# Mutating a minibinder against an AbiEi antitoxin domain protein

The target is an AbiEi antitoxin C-terminal domain-containing protein from the Patescibacteria group.

Target sequence: MFLQQLVKTGKTVFSSEDLGKIFEIDNKNYLKVVLSRLTKRGELIRLRKGIFIIREDYNRYELANKLKRPSYVSLERILFENDIIFQDYSNAITSVSNNSYKEQIAGFDYSYYKIKDEILTNPIGIEIKNNYAVATTERASCDLIYLMKNFYFDNIDHINKDLLKEISKIYNKRVIREVEKICSTQKNMEK

Starting binder sequence: MSKILRYWEKYIKKVKDEEVKEEARKVLERYRNSNTSDSKFETWEELMEILQDSGYEEVFFKQ

This is the structural model for those sequences.
């Protein structure tokens, strides 16, 4: 009965608070007993305090969103996934949030970088996948430019330049200027 | 007018399910009226949950 409720959500990662809401259990002590029993039976797996999964092949972007809220996956992880940078981020999940934080879980490094509230809460360039929030390449690029004085893009061919320009406008003058340089790079053919 | 609200209004307008659209608009109105950073973040998360739970995936792609 309880496990079927979790499967129906389509989610792979759950906080204790999520489980209380899904199971409709308000009593914290009773919830702890239920979660303990499900864990002992192997129907839940505890990843760390207050975070549970139902299968070992859980979605790590769901986990990133649950570990620190509000957040979305962005920065080097997204740029690596989309072949914009070649430096290996296959074991690193980078996010932006309202405060800095880091945690390692099951061999992956989860990092959260603070950006301005006004930028963080602007939805442009953020994809809402069924169960997690993740930046597009263009939003991740602007987030990185905003956060890093020294950044390097190995491959800009797949960046949508019109979208990149529009997204840059929510940041500051330096980000706008850096994006304009990128968009004029047809004269700079890389090498 | 706030740029954030204009972006949200554009995306919500594109939602085809009228119940989801109306629910999202109610949440956006709370965002407009919120006075603290914490209440803005809670409202942002509620908007994201409404859209995620409805299966809507294209909030931000169009102007």
């Amino acid at each position: 009965m309880f496990l079927q409720q979790l499967v129906k959500t389509g989610k792979t990662v759950f906080s204790s608070e999520d489980l209380g809401k899904i199971f409709e259990i308000d009593n914290k002590n009773y919830l702890k007993v239920v979660l303990s029993r499900l864990t002992k039976r192997g129907e839940l797996i505890r990843l760390r305090k207050g975070i549970f999964i139902i299968r070992e092949d859980y979605n790590r972007y769901e986990l990133a969103n649950k570990l620190k809220r509000p957040s979305y996956v962005s920065l080097e992880r997204i740029l690596f996934e989309n072949d914009i940078i070649f430096q290996d981020y296959s074991n690193a999940i980078t996010s932006v949030s309202n405060n800095s934080y880091k945690e390692q879980i099951a061999g992956f490094d989860y990092s959260y970088y603070k950006i301005k509230d006004e930028i963080l809460t602007n939805p442009i360039g953020i994809e809402i996948k069924n169960n997690y929030a993740v930046a597009t390449t263009e939003r991740a690029s602007c987030d990185l430019i905003y956060l890093m004085k020294n950044f390097y893009f190995d491959n800009i061919d797949h960046i949508n330049k019109d979208l990149l320009k529009e997204i840059s406008k929510i940041y500051n003058k330096r980000v706008i200027r850096e994006v304009e340089k990128i968009c004029s790079t047809q004269k700079n053919m890389e090498k | 007018m706030s740029k954030i609200l204009r972006y949200w209004e554009k995306y919500i307008k594109k939602v085809k399910d009228e119940e989801v659209k109306e629910e999202a608009r109610k949440v956006l109105e709370r965002y407009r009226n919120s006075n603290t950073s914490d209440s803005k973040f809670e409202t942002w998360e509620e908007l994201m949950e409404i859209l995620q739970d409805s299966g809507y995936e294209e909030v931000f792609f169009k102007q």

All structures and binding outcomes here are computed predictions, not measurements.

## Mutant 1

Problem: What does F41->G, in the binder's helix 3, do?

Solution: Predicted affinity increases, and this becomes the parent sequence. The starting binder has no reliable placement, whereas the mutant docks with G41 grazing target P70. The bulky ring may have obstructed a close approach.

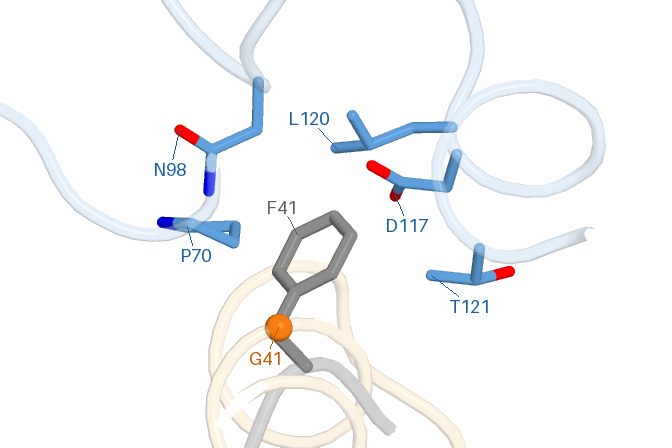
F41->G, with the old side chain in gray, the new residue in orange, and target P70, D117 and T121 in blue. Each close-up shows one of several predicted models, with close polar atoms joined by dashes; a bond that most other predictions lack is treated as absent in the text.

## Mutant 2

Problem: How does helix 3 respond to S37->L/E45->D?

Solution: The mutant scores below the parent sequence and cannot be placed reliably. Leucine cannot replace S37's hydrogen bond to target D117, and the shorter aspartate may struggle to keep E45's salt bridge to target R69.

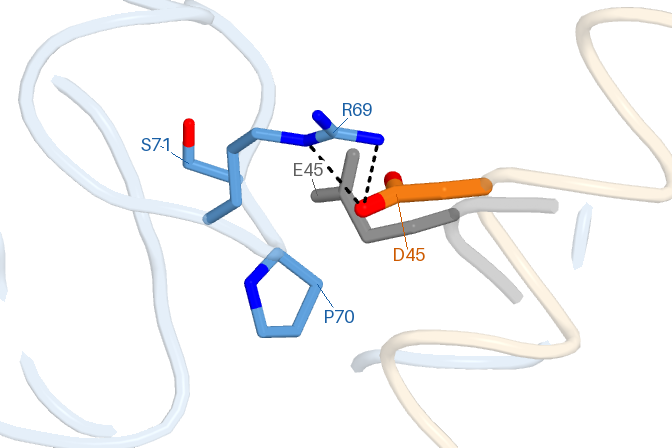
E45->D beside target R69, P70 and S71.

## Mutant 3

Problem: What happens with M48->A/E57->Y, in helices 3 and 4?

Solution: The pair is predicted to be neutral and is not kept. The binder docks differently, with position 48 retaining target I128 but trading A133 for P123. Position 57 moves from target K129 and N130 to I124 and G125, so new contacts may offset lost ones.

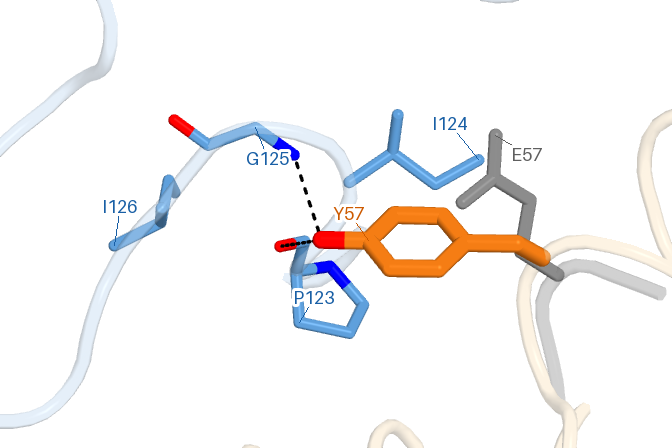
E57->Y near target I124 and G125, with the old binder overlaid on the new pose.

## Mutant 4

Problem: What follows from Y7->W/E45->R, in helices 1 and 3?

Solution: Predicted affinity decreases, and no dependable pose emerges. In the parent sequence, Y7 lies against target N122, P123 and I124. Arginine at 45 would put a positive charge beside target R69, a plausible penalty, though either mutation could be responsible.

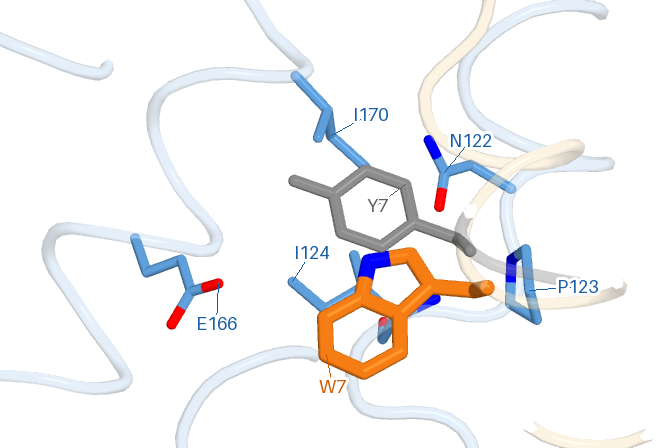
Y7->W overlaid on the earlier pose, near target N122, P123 and I124.

## Mutant 5

Problem: How does S37->P/G41->S/D53->Y, all in helix 3, fare?

Solution: It is predicted to bind worse, with uncertain docking. Proline removes the hydroxyl that bonds to target D117, and serine may crowd target P70. Binder D53 only brushed target K11, so its role is unclear.

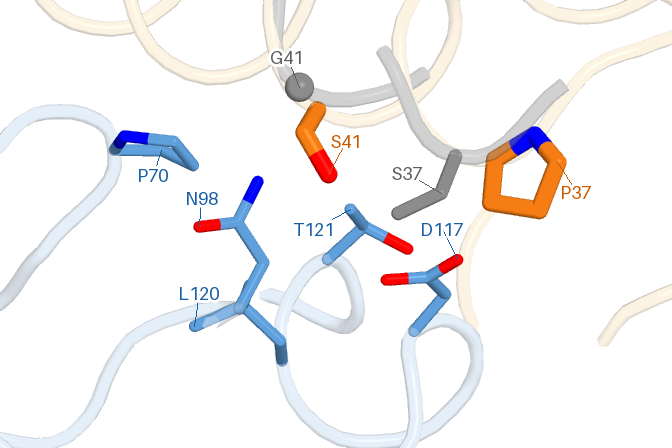
S37->P/G41->S overlaid on the earlier pose, near target P70 and D117.

## Mutant 6

Problem: What if two tryptophans in helices 1 and 3 become charged, through W8->R/W44->K?

Solution: Predicted affinity decreases sharply, and the binder has no clear placement. W8 had hydrogen-bonded to the target's T121 backbone and touched P123 and I128, while W44 covered target P70, S71 and T121. Flexible, charged chains probably suit these largely nonpolar surfaces poorly.

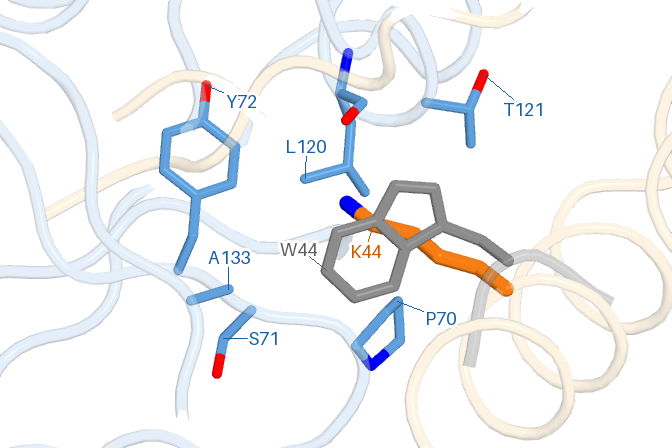
W44->K overlaid on the earlier pose, near target P70, S71 and T121.

## Mutant 7

Problem: What does trimming two binder glutamates, E45->A/E57->A, do?

Solution: It is predicted to weaken binding and leaves the pose unresolved. Alanine cannot reproduce E45's salt bridge to target R69 or E57's hydrogen bond to the target's N130 backbone. Either loss could matter.

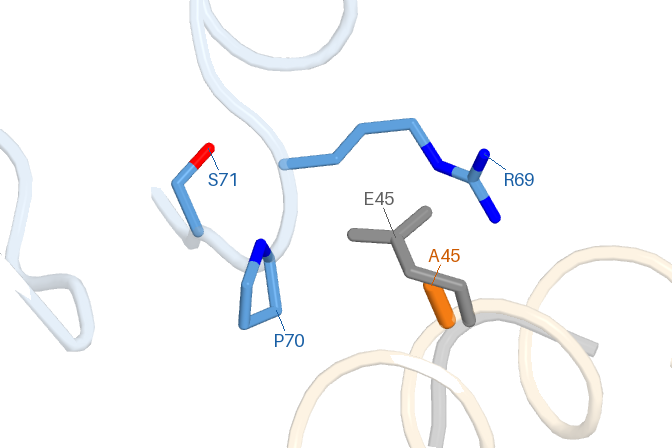
E45->A beside target R69, P70 and S71.

## Mutant 8

Problem: How does Y11->F/L47->I/E57->S, spanning helices 1, 3 and 4, compare?

Solution: It scores about level with the parent sequence, which stays. In an altered pose, F11 skims target T121 and N122, whereas Y11 rested on target P123. Binder position 57 loses its contacts, and 47 has no lasting ones before or after.

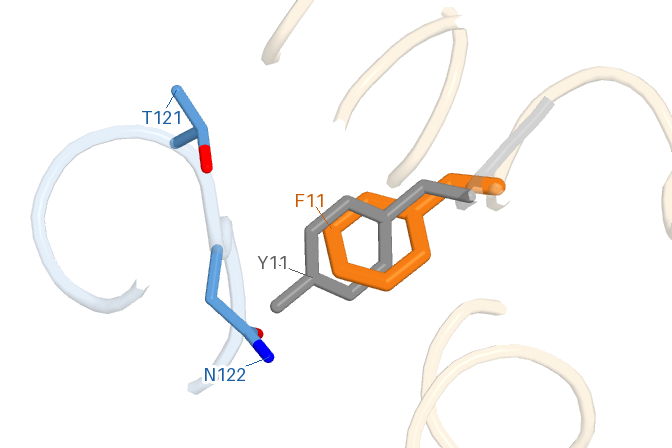
Y11->F near target T121 and N122, with the old binder overlaid on the new pose.

## Mutant 9

Problem: What comes of I4->V/E45->Q, in helices 1 and 3?

Solution: The mutant is predicted to bind far better and becomes the parent sequence. The smaller V4 keeps target E118 and N122 and adds T121. Q45 still leans on target R69, without the salt bridge or the P70 contact. These modest changes do not readily explain so large a gain.

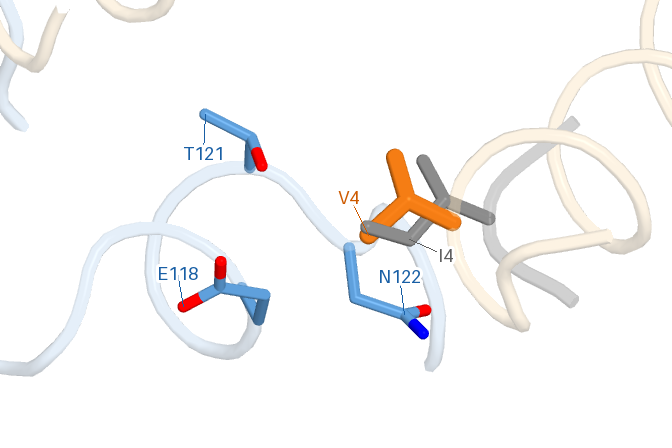
I4->V against target E118, T121 and N122.

## Mutant 10

Problem: What is the effect of Y11->S/K62->R, in helix 1 and the binder's tail?

Solution: The pair is predicted to be strongly deleterious. Serine loses the ring's contact with target P123, and R62 fails to keep the salt bridge to target E166. Binder K3 and V4 also release target K169 and E118, respectively, suggesting that helix 1 shifts.

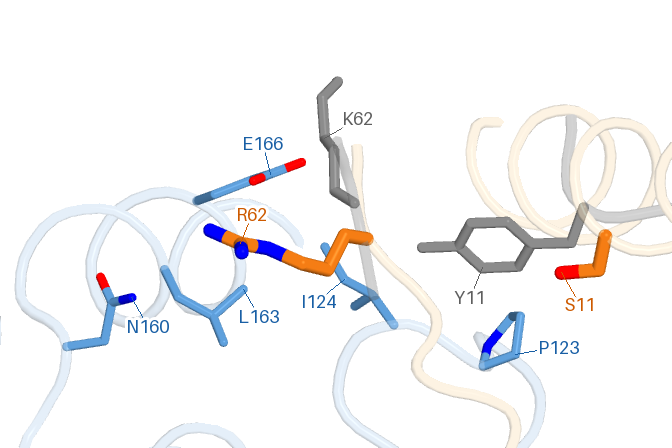
Y11->S/K62->R near target P123, L163 and E166.

## Mutant 11

Problem: Where does W44->F/F61->N, in helices 3 and 4, land?

Solution: It scores above the parent sequence and replaces it. F44, still aromatic, keeps target P70 and T121 while exchanging S71 and Y72 for I126. Position 61 leaves target L163 to graze E127. Elsewhere, binder Y11 gains a hydrogen bond to the target's P123 backbone, so the benefit may be distributed.

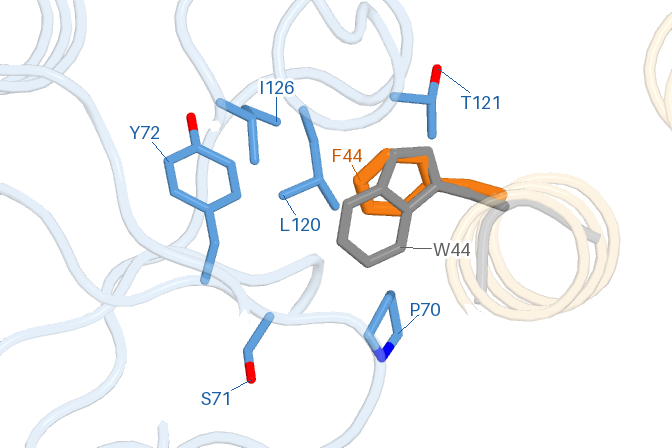
W44->F among target P70, T121 and I126.

## Mutant 12

Problem: What does Y7->A/K40->R, in helices 1 and 3, change?

Solution: Predicted affinity decreases greatly. Alanine retains target P123 but loses N122 and I124, and position 40 switches its salt bridge from target E118 to D117. Binder F60 also leaves target I128. Lost packing is a likely cause, although neither mutation is tested alone.

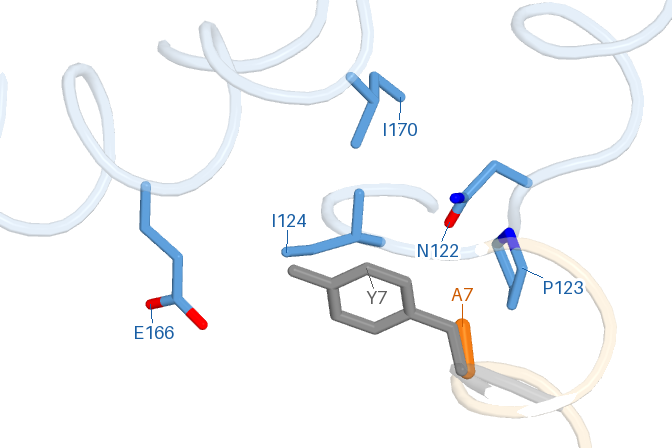
Y7->A beside target N122, P123 and I124.

## Mutant 13

Problem: How does the binder fare with Y7->W/E57->R?

Solution: It is predicted to bind worse. W7 keeps tyrosine's partners and adds target E166, while position 57 moves from target I128 to N130. Target I128 also loses binder F60 but gains L51. With further contacts forming elsewhere, the decline has no obvious structural explanation.

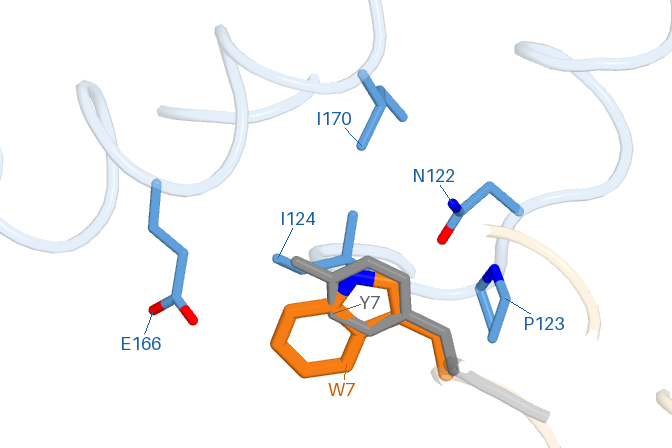
Y7->W near target P123, I124 and E166.

## Mutant 14

Problem: What happens when helices 3 and 4 receive Q52->I/E57->G/F60->L?

Solution: The set is predicted to strengthen binding and is carried forward. I52 gives up a hydrogen bond to the target's N130 backbone and sits against I128 and N131. Binder L51 and L60 also meet target I128, which G57 only brushes, and binder D53 gains a salt bridge to target K11. The aliphatic cluster and new charge pair may both help.

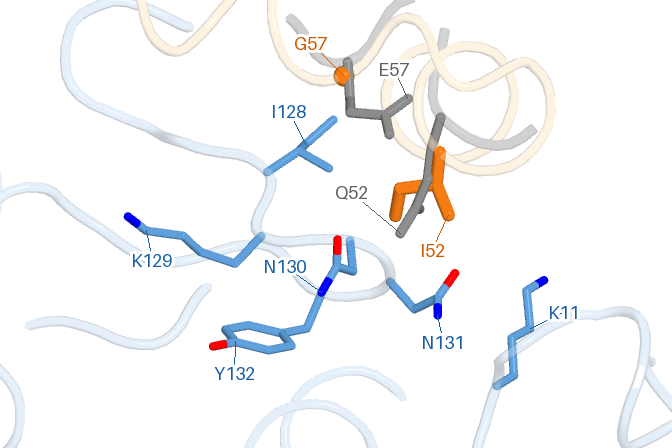
Q52->I/E57->G near target I128, N130 and N131.

## Mutant 15

Problem: Does moving a side-chain branch in helix 4, with L60->I, matter?

Solution: Predicted affinity is essentially unchanged, so the parent sequence stays. Isoleucine, equally large and nonpolar, keeps target I128 and adds I126 without evident benefit.

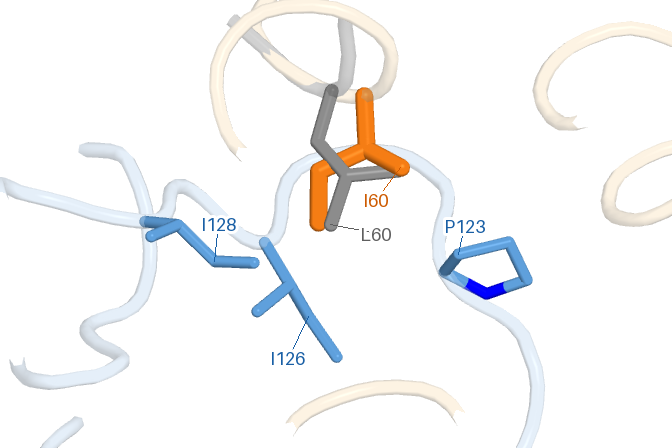
L60->I beside target P123, I126 and I128.

## Mutant 16

Problem: What does the binder make of Y11->V/Q45->E/Q63->R?

Solution: The combination is predicted to be neutral and is set aside. V11 preserves the contact with target P123. E45 and the tail's R63 form salt bridges to target R69 and E166, respectively. The cost of stripping water from those charges may cancel their attraction.

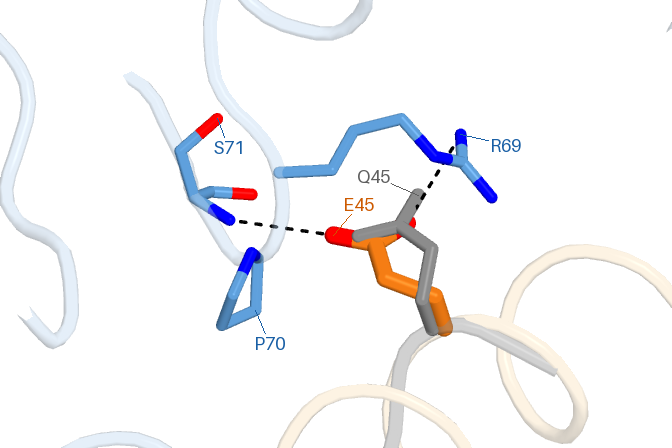
Q45->E beside target R69, P70 and S71.

## Mutant 17

Problem: Does shortening a side chain in helix 4, with L60->V, matter?

Solution: The mutant scores far below the parent sequence. Leucine reaches target I128, but valine makes no persistent target contact. Since isoleucine is tolerated and branches like valine, insufficient reach is the likelier explanation.

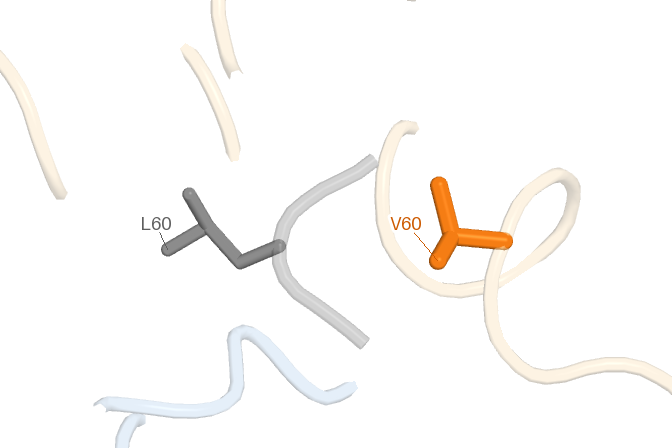
L60->V, with the old binder overlaid on the new pose and no target residue near enough to draw.

## What this target wants

The best design is mutant 14, which accumulates I4->V/F41->G/W44->F/E45->Q/Q52->I/E57->G/F60->L/F61->N and is predicted to bind far better than the start.

Final binder sequence: MSKVLRYWEKYIKKVKDEEVKEEARKVLERYRNSNTSDSKGETFQELMEILIDSGYGEVLNKQ

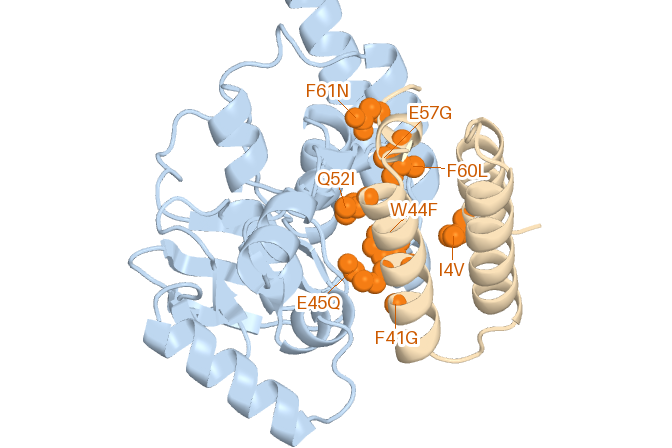
The final complex, with the target pale blue, the binder pale orange and mutated side chains as orange spheres.

The predictions favor nonpolar coverage of the target from T121 to I128. Helix 1 supplies a compact V4, aromatic Y7 and W8, and a residue at 11 that reaches target P123. Binder M48, L51, I52 and L60 surround target I128, with leucine or isoleucine preferred at 60.

Near target P70, the favored binder has glycine at 41, an aromatic ring at 44 and glutamine at 45. Binder S37, K40, E49 and D53 add polar links to target D117, E118, R69 and K11, respectively, though extra salt bridges do not guarantee better predicted binding.

The clearest things to avoid are phenylalanine at 41 and valine at 60. Combined mutations also argue, less directly, against positive charges at 8, 44 and 45, very small residues at 7 and 11, and removing the hydroxyl at 37.